The starting design was a 122-residue nanobody modelled against an ArnR1-like winged helix-turn-helix domain-containing protein from Geoglobus acetivorans. All structures and binding outcomes here were computed, not measured.

Target: MKKRSELEIMISILEIARDEVLKTRIVYGSNLNFKIATRYIDRLSEMELIMKYRKEGKTYYKTTEKGLKFIRKYKEMF

Starting design: QVQLVESGGGLVQAGGSLRLSCAASGRIDRILAMGWFRQAPGKERDIVAAINADDGSTYYADSVKGRFTISRDNAKNTVYLQMNSLKPEDTAVYYCNALFYDRDEGDVYNSWGQGTQVTVSS

Backbone model:
Amino acid sequence: MKKRSELEIMISILEIARDEVLKTRIVYGSNLNFKIATRYIDRLSEMELIMKYRKEGKTYYKTTEKGLKFIRKYKEMF
Amino acid sequence: QVQLVESGGGLVQAGGSLRLSCAASGRIDRILAMGWFRQAPGKERDIVAAINADDGSTYYADSVKGRFTISRDNAKNTVYLQMNSLKPEDTAVYYCNALFYDRDEGDVYNSWGQGTQVTVSS
């Protein structure tokens, strides 16, 4: 079973968060543990590819327009 | 900005080989992936091969799989395309492409080379 690259993991997270999601959906959907997923989400947020916001007492994540652009550019190559 | 310089194109007989090189230079914050595209007359520019910068995993279009090999010099931001068993259908302008994260703009960009002609004669 082949280990995923960092780029593949970043794309997986952005795909999951195309629609607004909680962090638990990202952790489960990306097949990561909580600590690793948090590190990737923080990195993606620093790159402005995913946004974080509060709604009804919960923290939500959603892929930005830059994040959607990143997915498209990746798929043009892979 | 970021510049890509291709080399190695030319005229070759069918069944022959060529090796393309592409070096990245300029303002580079982070390379995520590099690859080769090609465009034949009257056609869209299509992916040929790509390589992931962090683990070296590769992708090949079906039409070149088994004949072309992409590789990367991890230290130099340089990518190579070894093209074997060339066919007239491989005739095209070959473009190097790099996917970068630009920290100053906070965005992901492509840079394209100017292209190198590969012509495969019967």

Numbering runs sequentially along each chain, not by an antibody scheme. The binder's CDR2 lay against target Ser5, Glu6 and Leu7, while CDR1, CDR2 and framework side chains gathered around target Met77 and Phe78. CDR3 reached target Met47, Leu49 and the helix bearing Lys66, Lys69, Phe70 and Lys73. Mutations below are all in the binder.

## Round 1

The variant with serine in place of Arg30, tyrosine for Asn52, tryptophan for Tyr101 and leucine for Val108 was predicted to bind less strongly. Asn52 had hydrogen-bonded to target Ser5, which a bulky ring might prevent, but no reliable pose emerged to show this.

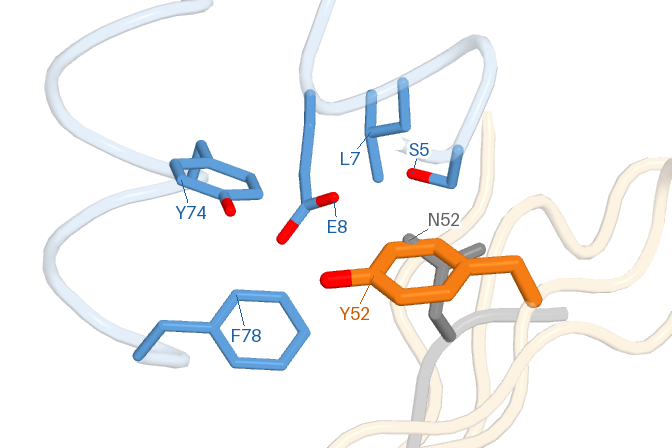
Tyrosine for Asn52 near target Ser5 and Leu7, with the old side chain gray, the new orange and target residues blue. Here and below, any dashes link polar atoms that lie close in one sampled model; the text counts only contacts that most of the models share.

## Round 2

Tryptophan in place of Tyr59, serine for Leu99, threonine for Gly106 and isoleucine for Val108 gave a weaker binder, as modelled. Its placement was uncertain. Serine offered less surface where Leu99 had touched target Lys73, and threonine may have constrained the backbone bonded to target Lys66.

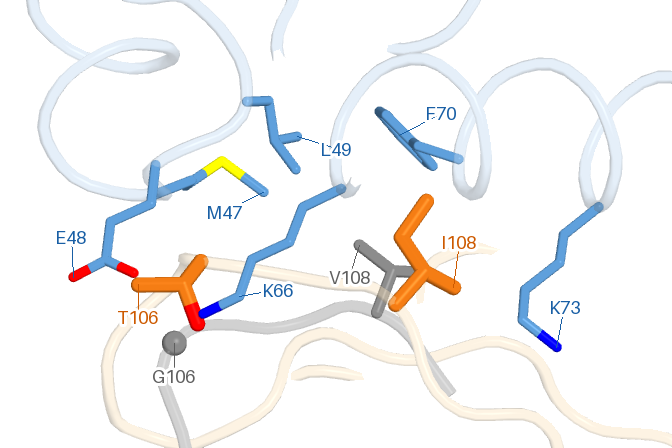
Isoleucine for Val108 and threonine for Gly106, overlaid on the earlier pose near target Leu49, Lys66 and Phe70.

## Round 3

With lysine in place of Ser57 and methionine for Leu99, predicted binding weakened. Ser57 had only grazed target Phe78, and Leu99 had rested on target Lys73. Without a dependable pose, the cause remained unclear.

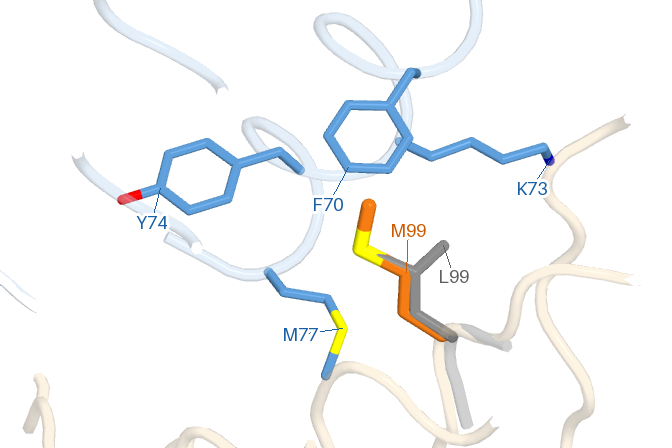
Methionine for Leu99 beside target Phe70 and Lys73.

## Round 4

Serine in place of Gly35, leucine for Ala50, asparagine for Tyr59 and tryptophan for Asn97 were expected to impair engagement. The complex was poorly defined. Larger side chains may have crowded target Met77, while asparagine removed a ring from target Phe78.

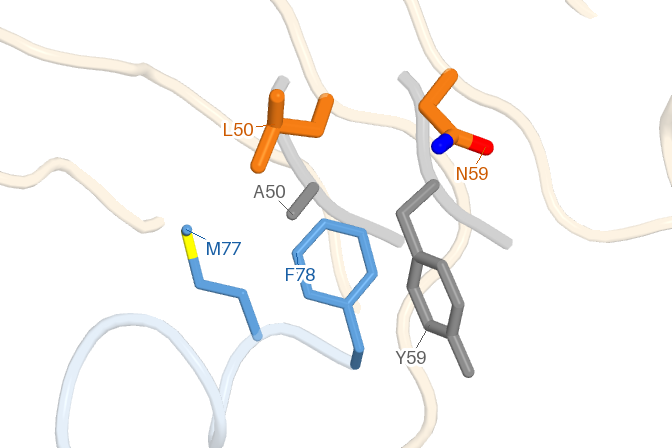
Leucine for Ala50 and asparagine for Tyr59 near target Met77 and Phe78.

## Round 5

With valine in place of Met34, glutamate for Asn52, valine for Asp107 and leucine for Val108, predicted affinity fell behind. No clear pose formed. Valine could not keep Asp107's salt bridge to target Lys69, and glutamate brought negative charge toward target Glu6 and Glu8.

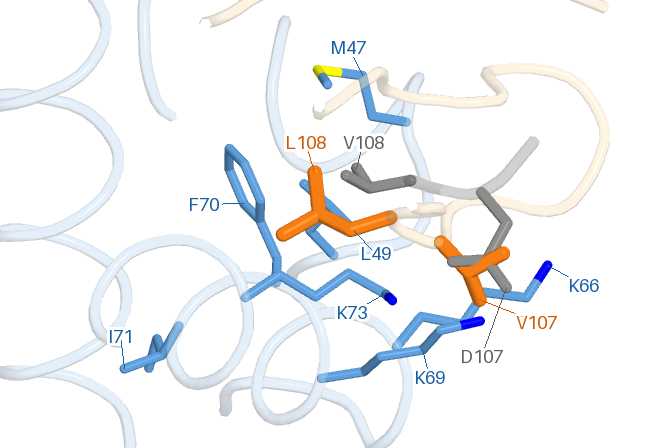
Leucine for Val108 and valine for Asp107, overlaid on the earlier pose near target Lys69 and Phe70.

## Round 6

Leucine in place of both Asn52 and Val108 moved predicted binding downward. Leucine could not reproduce Asn52's side-chain bond to target Ser5, though the unsettled model could not separate the two mutations.

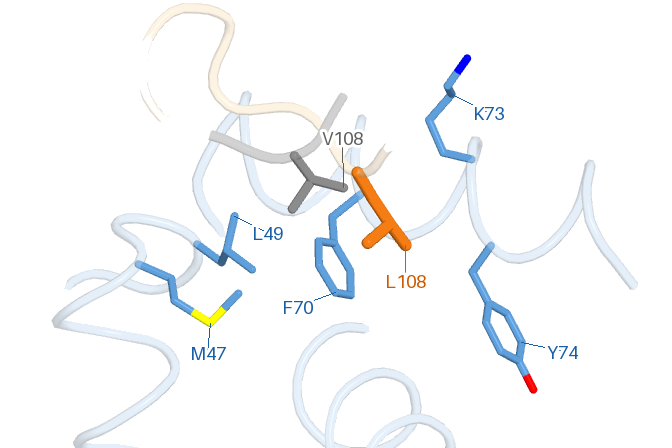
Leucine for Val108 near target Leu49 and Phe70.

## Round 7

The variant with leucine in place of Asn97 and tyrosine for Asn110 was computed to bind less strongly. It found no convincing position, perhaps partly because Asn110's hydrogen bond to target Lys73 was disturbed. The starting design remained the working design.

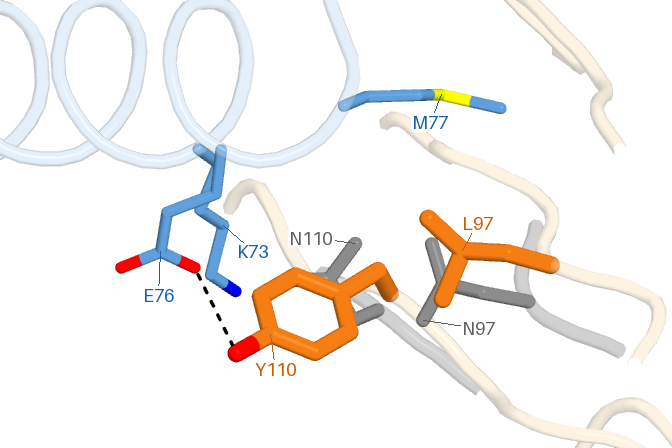
Tyrosine for Asn110 and leucine for Asn97 near target Lys73 and Met77.

## Round 8

Phenylalanine in place of Leu32 and leucine for Val108 gave a variant modelled as a far stronger binder, which became the working design. Leu32 had touched only target Phe70, whereas the ring also reached target Leu7, Met10 and Met47, plausibly filling a hydrophobic patch. Leu108 kept target Phe70 but lost target Leu49. Binder Asn97 and the Ala98 backbone gained hydrogen bonds to target Lys73. The ring was the likelier contributor, though it was not tested alone.

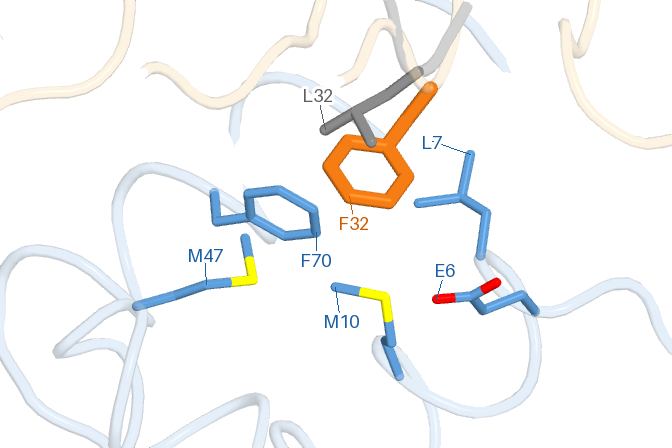
Phenylalanine for Leu32 among target Leu7, Met10, Met47 and Phe70.

## Round 9

When tyrosine went in place of Ala33, Asn52 and Asn110, with isoleucine for Tyr59, predicted binding weakened. The binder sat differently. Its positions 33, 52 and 59, all previously against target Phe78, lost steady contact, and Tyr110's new contact with target Met77 apparently did not compensate.

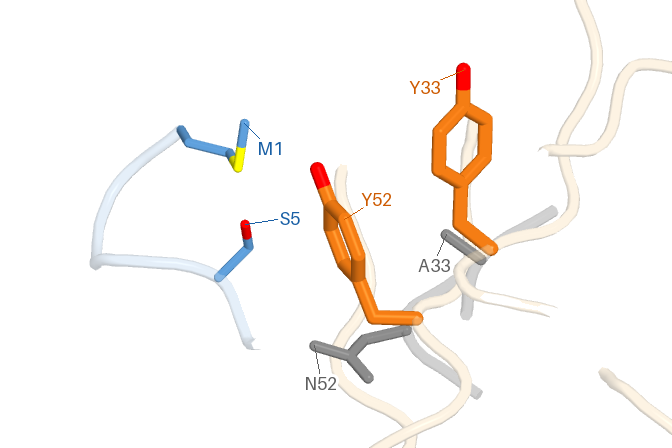
Tyrosines for Asn52 and Ala33 near target Met1 and Ser5, with the old binder overlaid on the new pose.

## Round 10

Serine in place of Asn52, tryptophan for Tyr101, threonine for Asp104 and valine for Asp107 were expected to impair engagement severely. Neither aspartate had a steady contact in the working design. Shortening Asn52 may have cost its hold on target Ser5 and Phe78, but no trustworthy pose confirmed it.

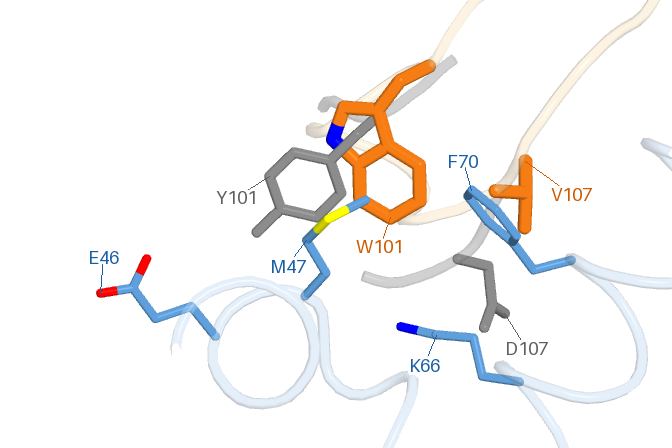
Tryptophan for Tyr101 and valine for Asp107 near target Met47 and Lys66.

## Round 11

With leucine in place of Phe32 and tyrosine for Leu108, predicted affinity came out far behind. The pose became uncertain. The reversal removed the ring spanning target Leu7, Met10, Met47 and Phe70, although tyrosine may also have fitted badly against target Phe70.

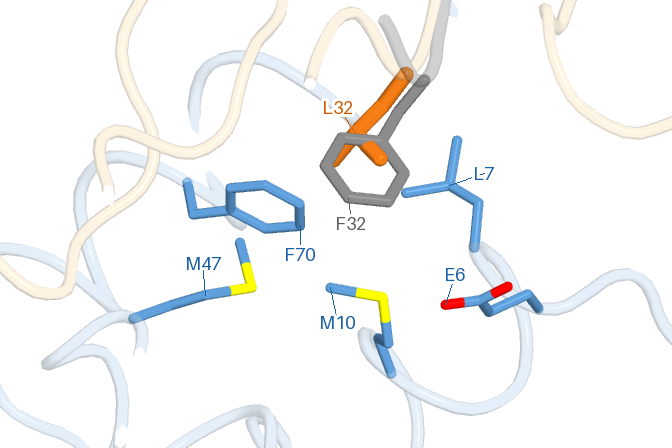
Leucine for Phe32, overlaid on the earlier pose near target Leu7, Met10 and Phe70.

## Round 12

Phenylalanine in place of Ile51, methionine for Tyr59, isoleucine for Tyr101 and glycine for Asp107 sent predicted binding sharply downward. Ile101 still touched target Met47, but Met59 only brushed target Phe78. Binder Phe32 left target Met47 and Phe70, and Asn97 lost its bond to target Lys73, suggesting a loosened interface.

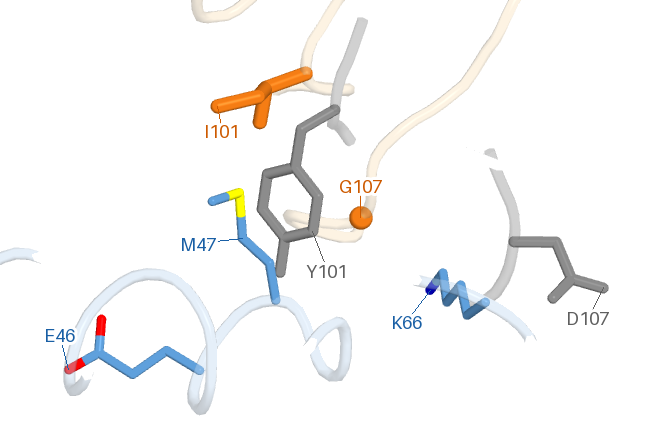
Isoleucine for Tyr101 and glycine for Asp107 near target Met47 and Lys66.

## Round 13

The variant with valine in place of Asp107 and aspartate for Tyr109 was predicted to bind far less strongly. No stable placement appeared. Asp107 had made no steady contact and Tyr109 had bonded to target Lys73 through its backbone, so the contacts explained little.

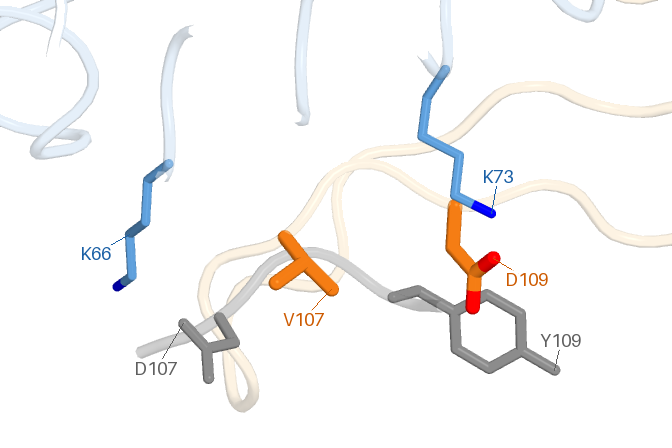
Aspartate for Tyr109 and valine for Asp107 near target Lys66 and Lys73.

## Round 14

Tyrosine in place of Asp55 and threonine for Tyr109 gave a weaker binder, as modelled. Tyr55 removed a like charge near target Glu8, hydrogen-bonded to target Lys3 and lay against target Arg4. However, binder residues 97, 98 and 109 lost their bonds to target Lys73, and Arg30 lost a salt bridge to target Glu6. These losses may have outweighed the gains.

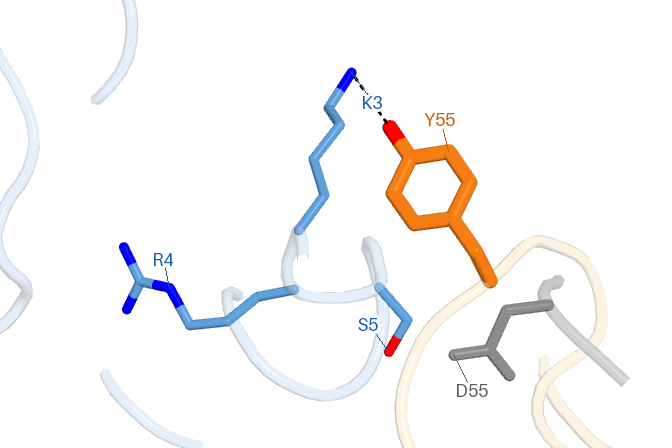
Tyrosine for Asp55 beside target Lys3, Arg4 and Ser5.

## Round 15

With tyrosine in place of both Phe32 and Gly106, predicted binding weakened greatly. The model gave no firm pose. A hydroxyl may have suited Phe32's hydrophobic patch poorly, or replacing glycine may have strained the backbone bond to target Lys66.

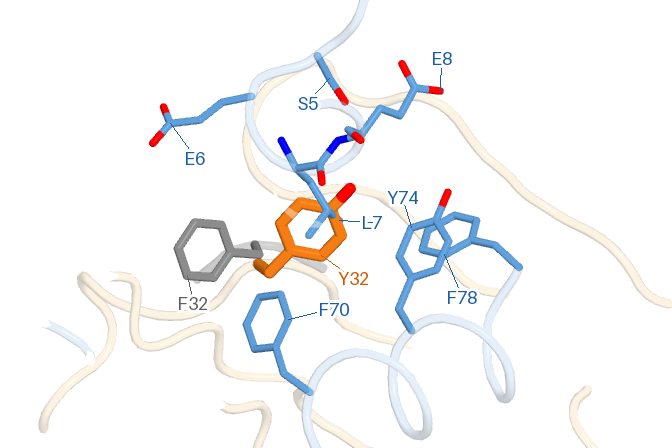
Tyrosine for Phe32, overlaid on the earlier pose near target Leu7 and Phe70.

## Round 16

Leucine in place of Met34, methionine for Ile51, glutamine for Gly106 and lysine for Leu108 were expected to impair engagement heavily. The complex was unresolved. Lysine put a charge where leucine had covered target Phe70, close to several target lysines, and the flexible glycine was lost too.

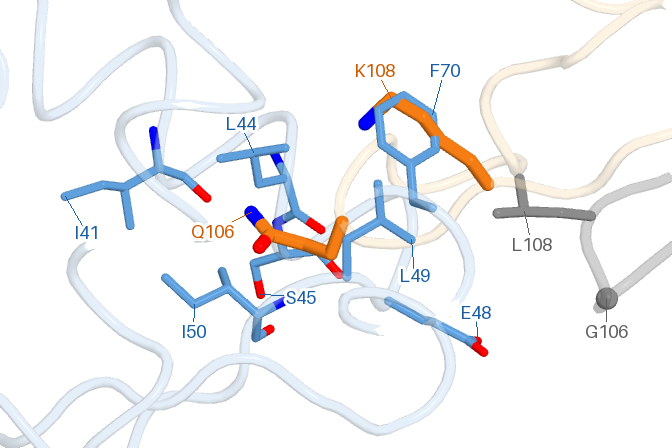
Lysine for Leu108 and glutamine for Gly106, overlaid on the earlier pose near target Leu49 and Phe70.

## Round 17

With phenylalanine in place of Leu99 and tryptophan for Tyr101, predicted affinity came out about even. Phe99 kept the leucine's contacts and added target Met77, while Trp101 stayed on target Met47. Binder Ala98 lost its backbone bond to target Lys73, possibly offsetting the gain. The working design was unchanged.

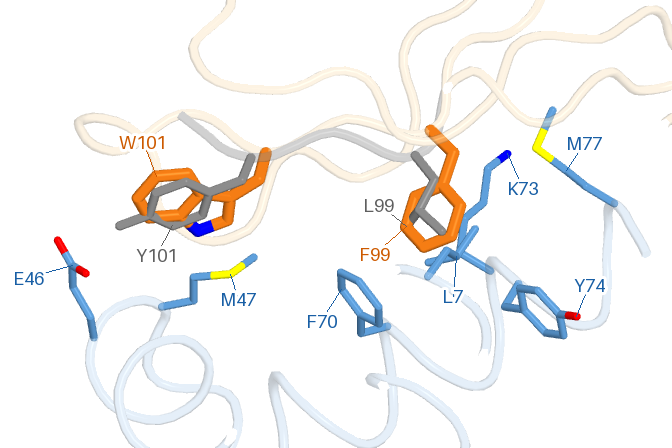
Phenylalanine for Leu99 and tryptophan for Tyr101 near target Met47, Phe70 and Met77.

## Round 18

Phenylalanine in place of Asn52, asparagine for Asp55, tyrosine for Phe100 and tryptophan for Tyr101 moved predicted binding upward, and all were carried forward. The pose shifted. Phe52 traded a hydrogen bond for packing across target Ser5, Leu7, Glu8 and Phe78. Asn55 shed the like charge near target Glu8 and bonded to the backbone of target Lys3 and Arg4. Trp101 covered target Met47, Leu49 and Phe70 as binder Phe32 withdrew from Met47 and Phe70. Tyr100 made no steady contact. Broader packing and reduced repulsion plausibly helped, but no mutation was isolated.

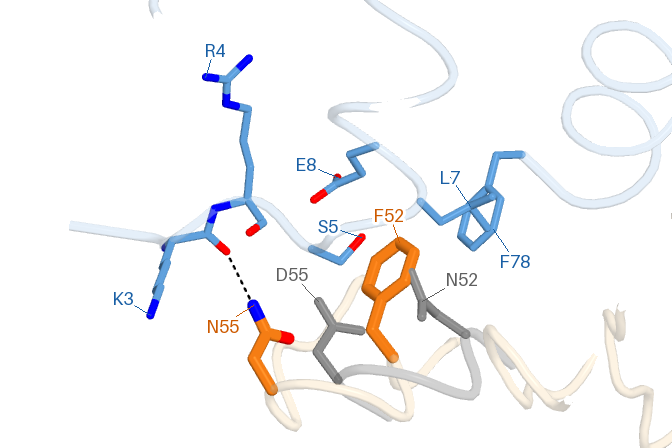
Phenylalanine for Asn52 and asparagine for Asp55 near target Lys3, Arg4, Ser5, Glu8 and Phe78.

## Round 19

The variant with tyrosine in place of Phe52, glutamate for Ser57, isoleucine for Leu99 and glutamate for Asp107 was computed to bind far less strongly. Tyr52 kept its packing and gained a hydrogen bond to target Tyr74, and Glu107 retained the salt bridge to target Lys69. Likelier costs were Glu57's charge near target Glu8 and Ile99's loss of target Tyr74.

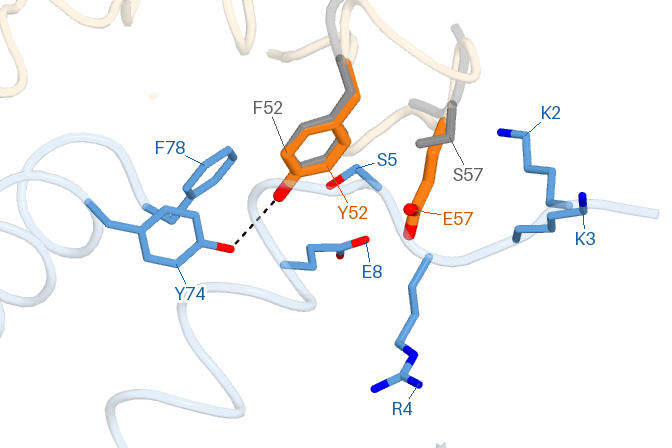
Tyrosine for Phe52 and glutamate for Ser57 near target Lys2, Glu8 and Tyr74.

## What the predictions favored

The best design came from round 18. It carried Phe32, Phe52, Asn55, Tyr100, Trp101 and Leu108, had a confidently modelled interface, and was predicted to bind far better than the start.

Final design: QVQLVESGGGLVQAGGSLRLSCAASGRIDRIFAMGWFRQAPGKERDIVAAIFADNGSTYYADSVKGRFTISRDNAKNTVYLQMNSLKPEDTAVYYCNALYWDRDEGDLYNSWGQGTQVTVSS

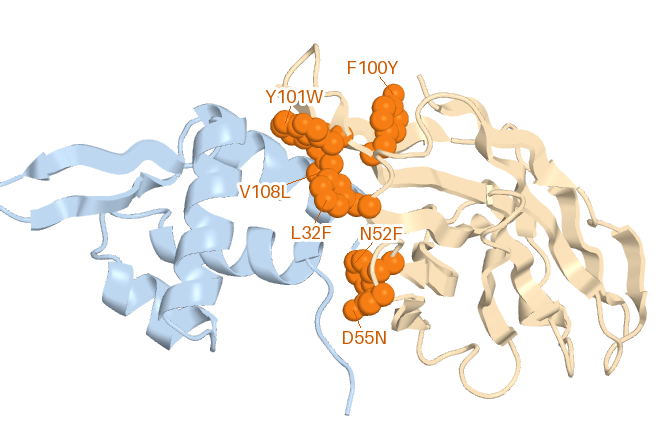
The final complex, with the target pale blue, the binder pale orange and side chains differing from the start as orange spheres.

The predictions favored broad hydrophobic coverage. That meant binder Phe32 on target Leu7 and Met10, Phe52 between the target's N-terminal segment and Phe78, and Trp101 across target Met47, Leu49 and Phe70. Binder leucines at 99 and 108 covered the helix around target Tyr74, while small alanines at 33 and 50 accommodated target Phe78. At the edges, the models favored neutral Asn55 against the target backbone and Asp107 paired with target Lys69.

The changes the predictions disfavored, all inferred from combined mutations, were added negative charge near target Glu8, leucine or tyrosine at binder position 32, charge at 108, bulk at 33 and 50, and replacement of Gly106 or Tyr59.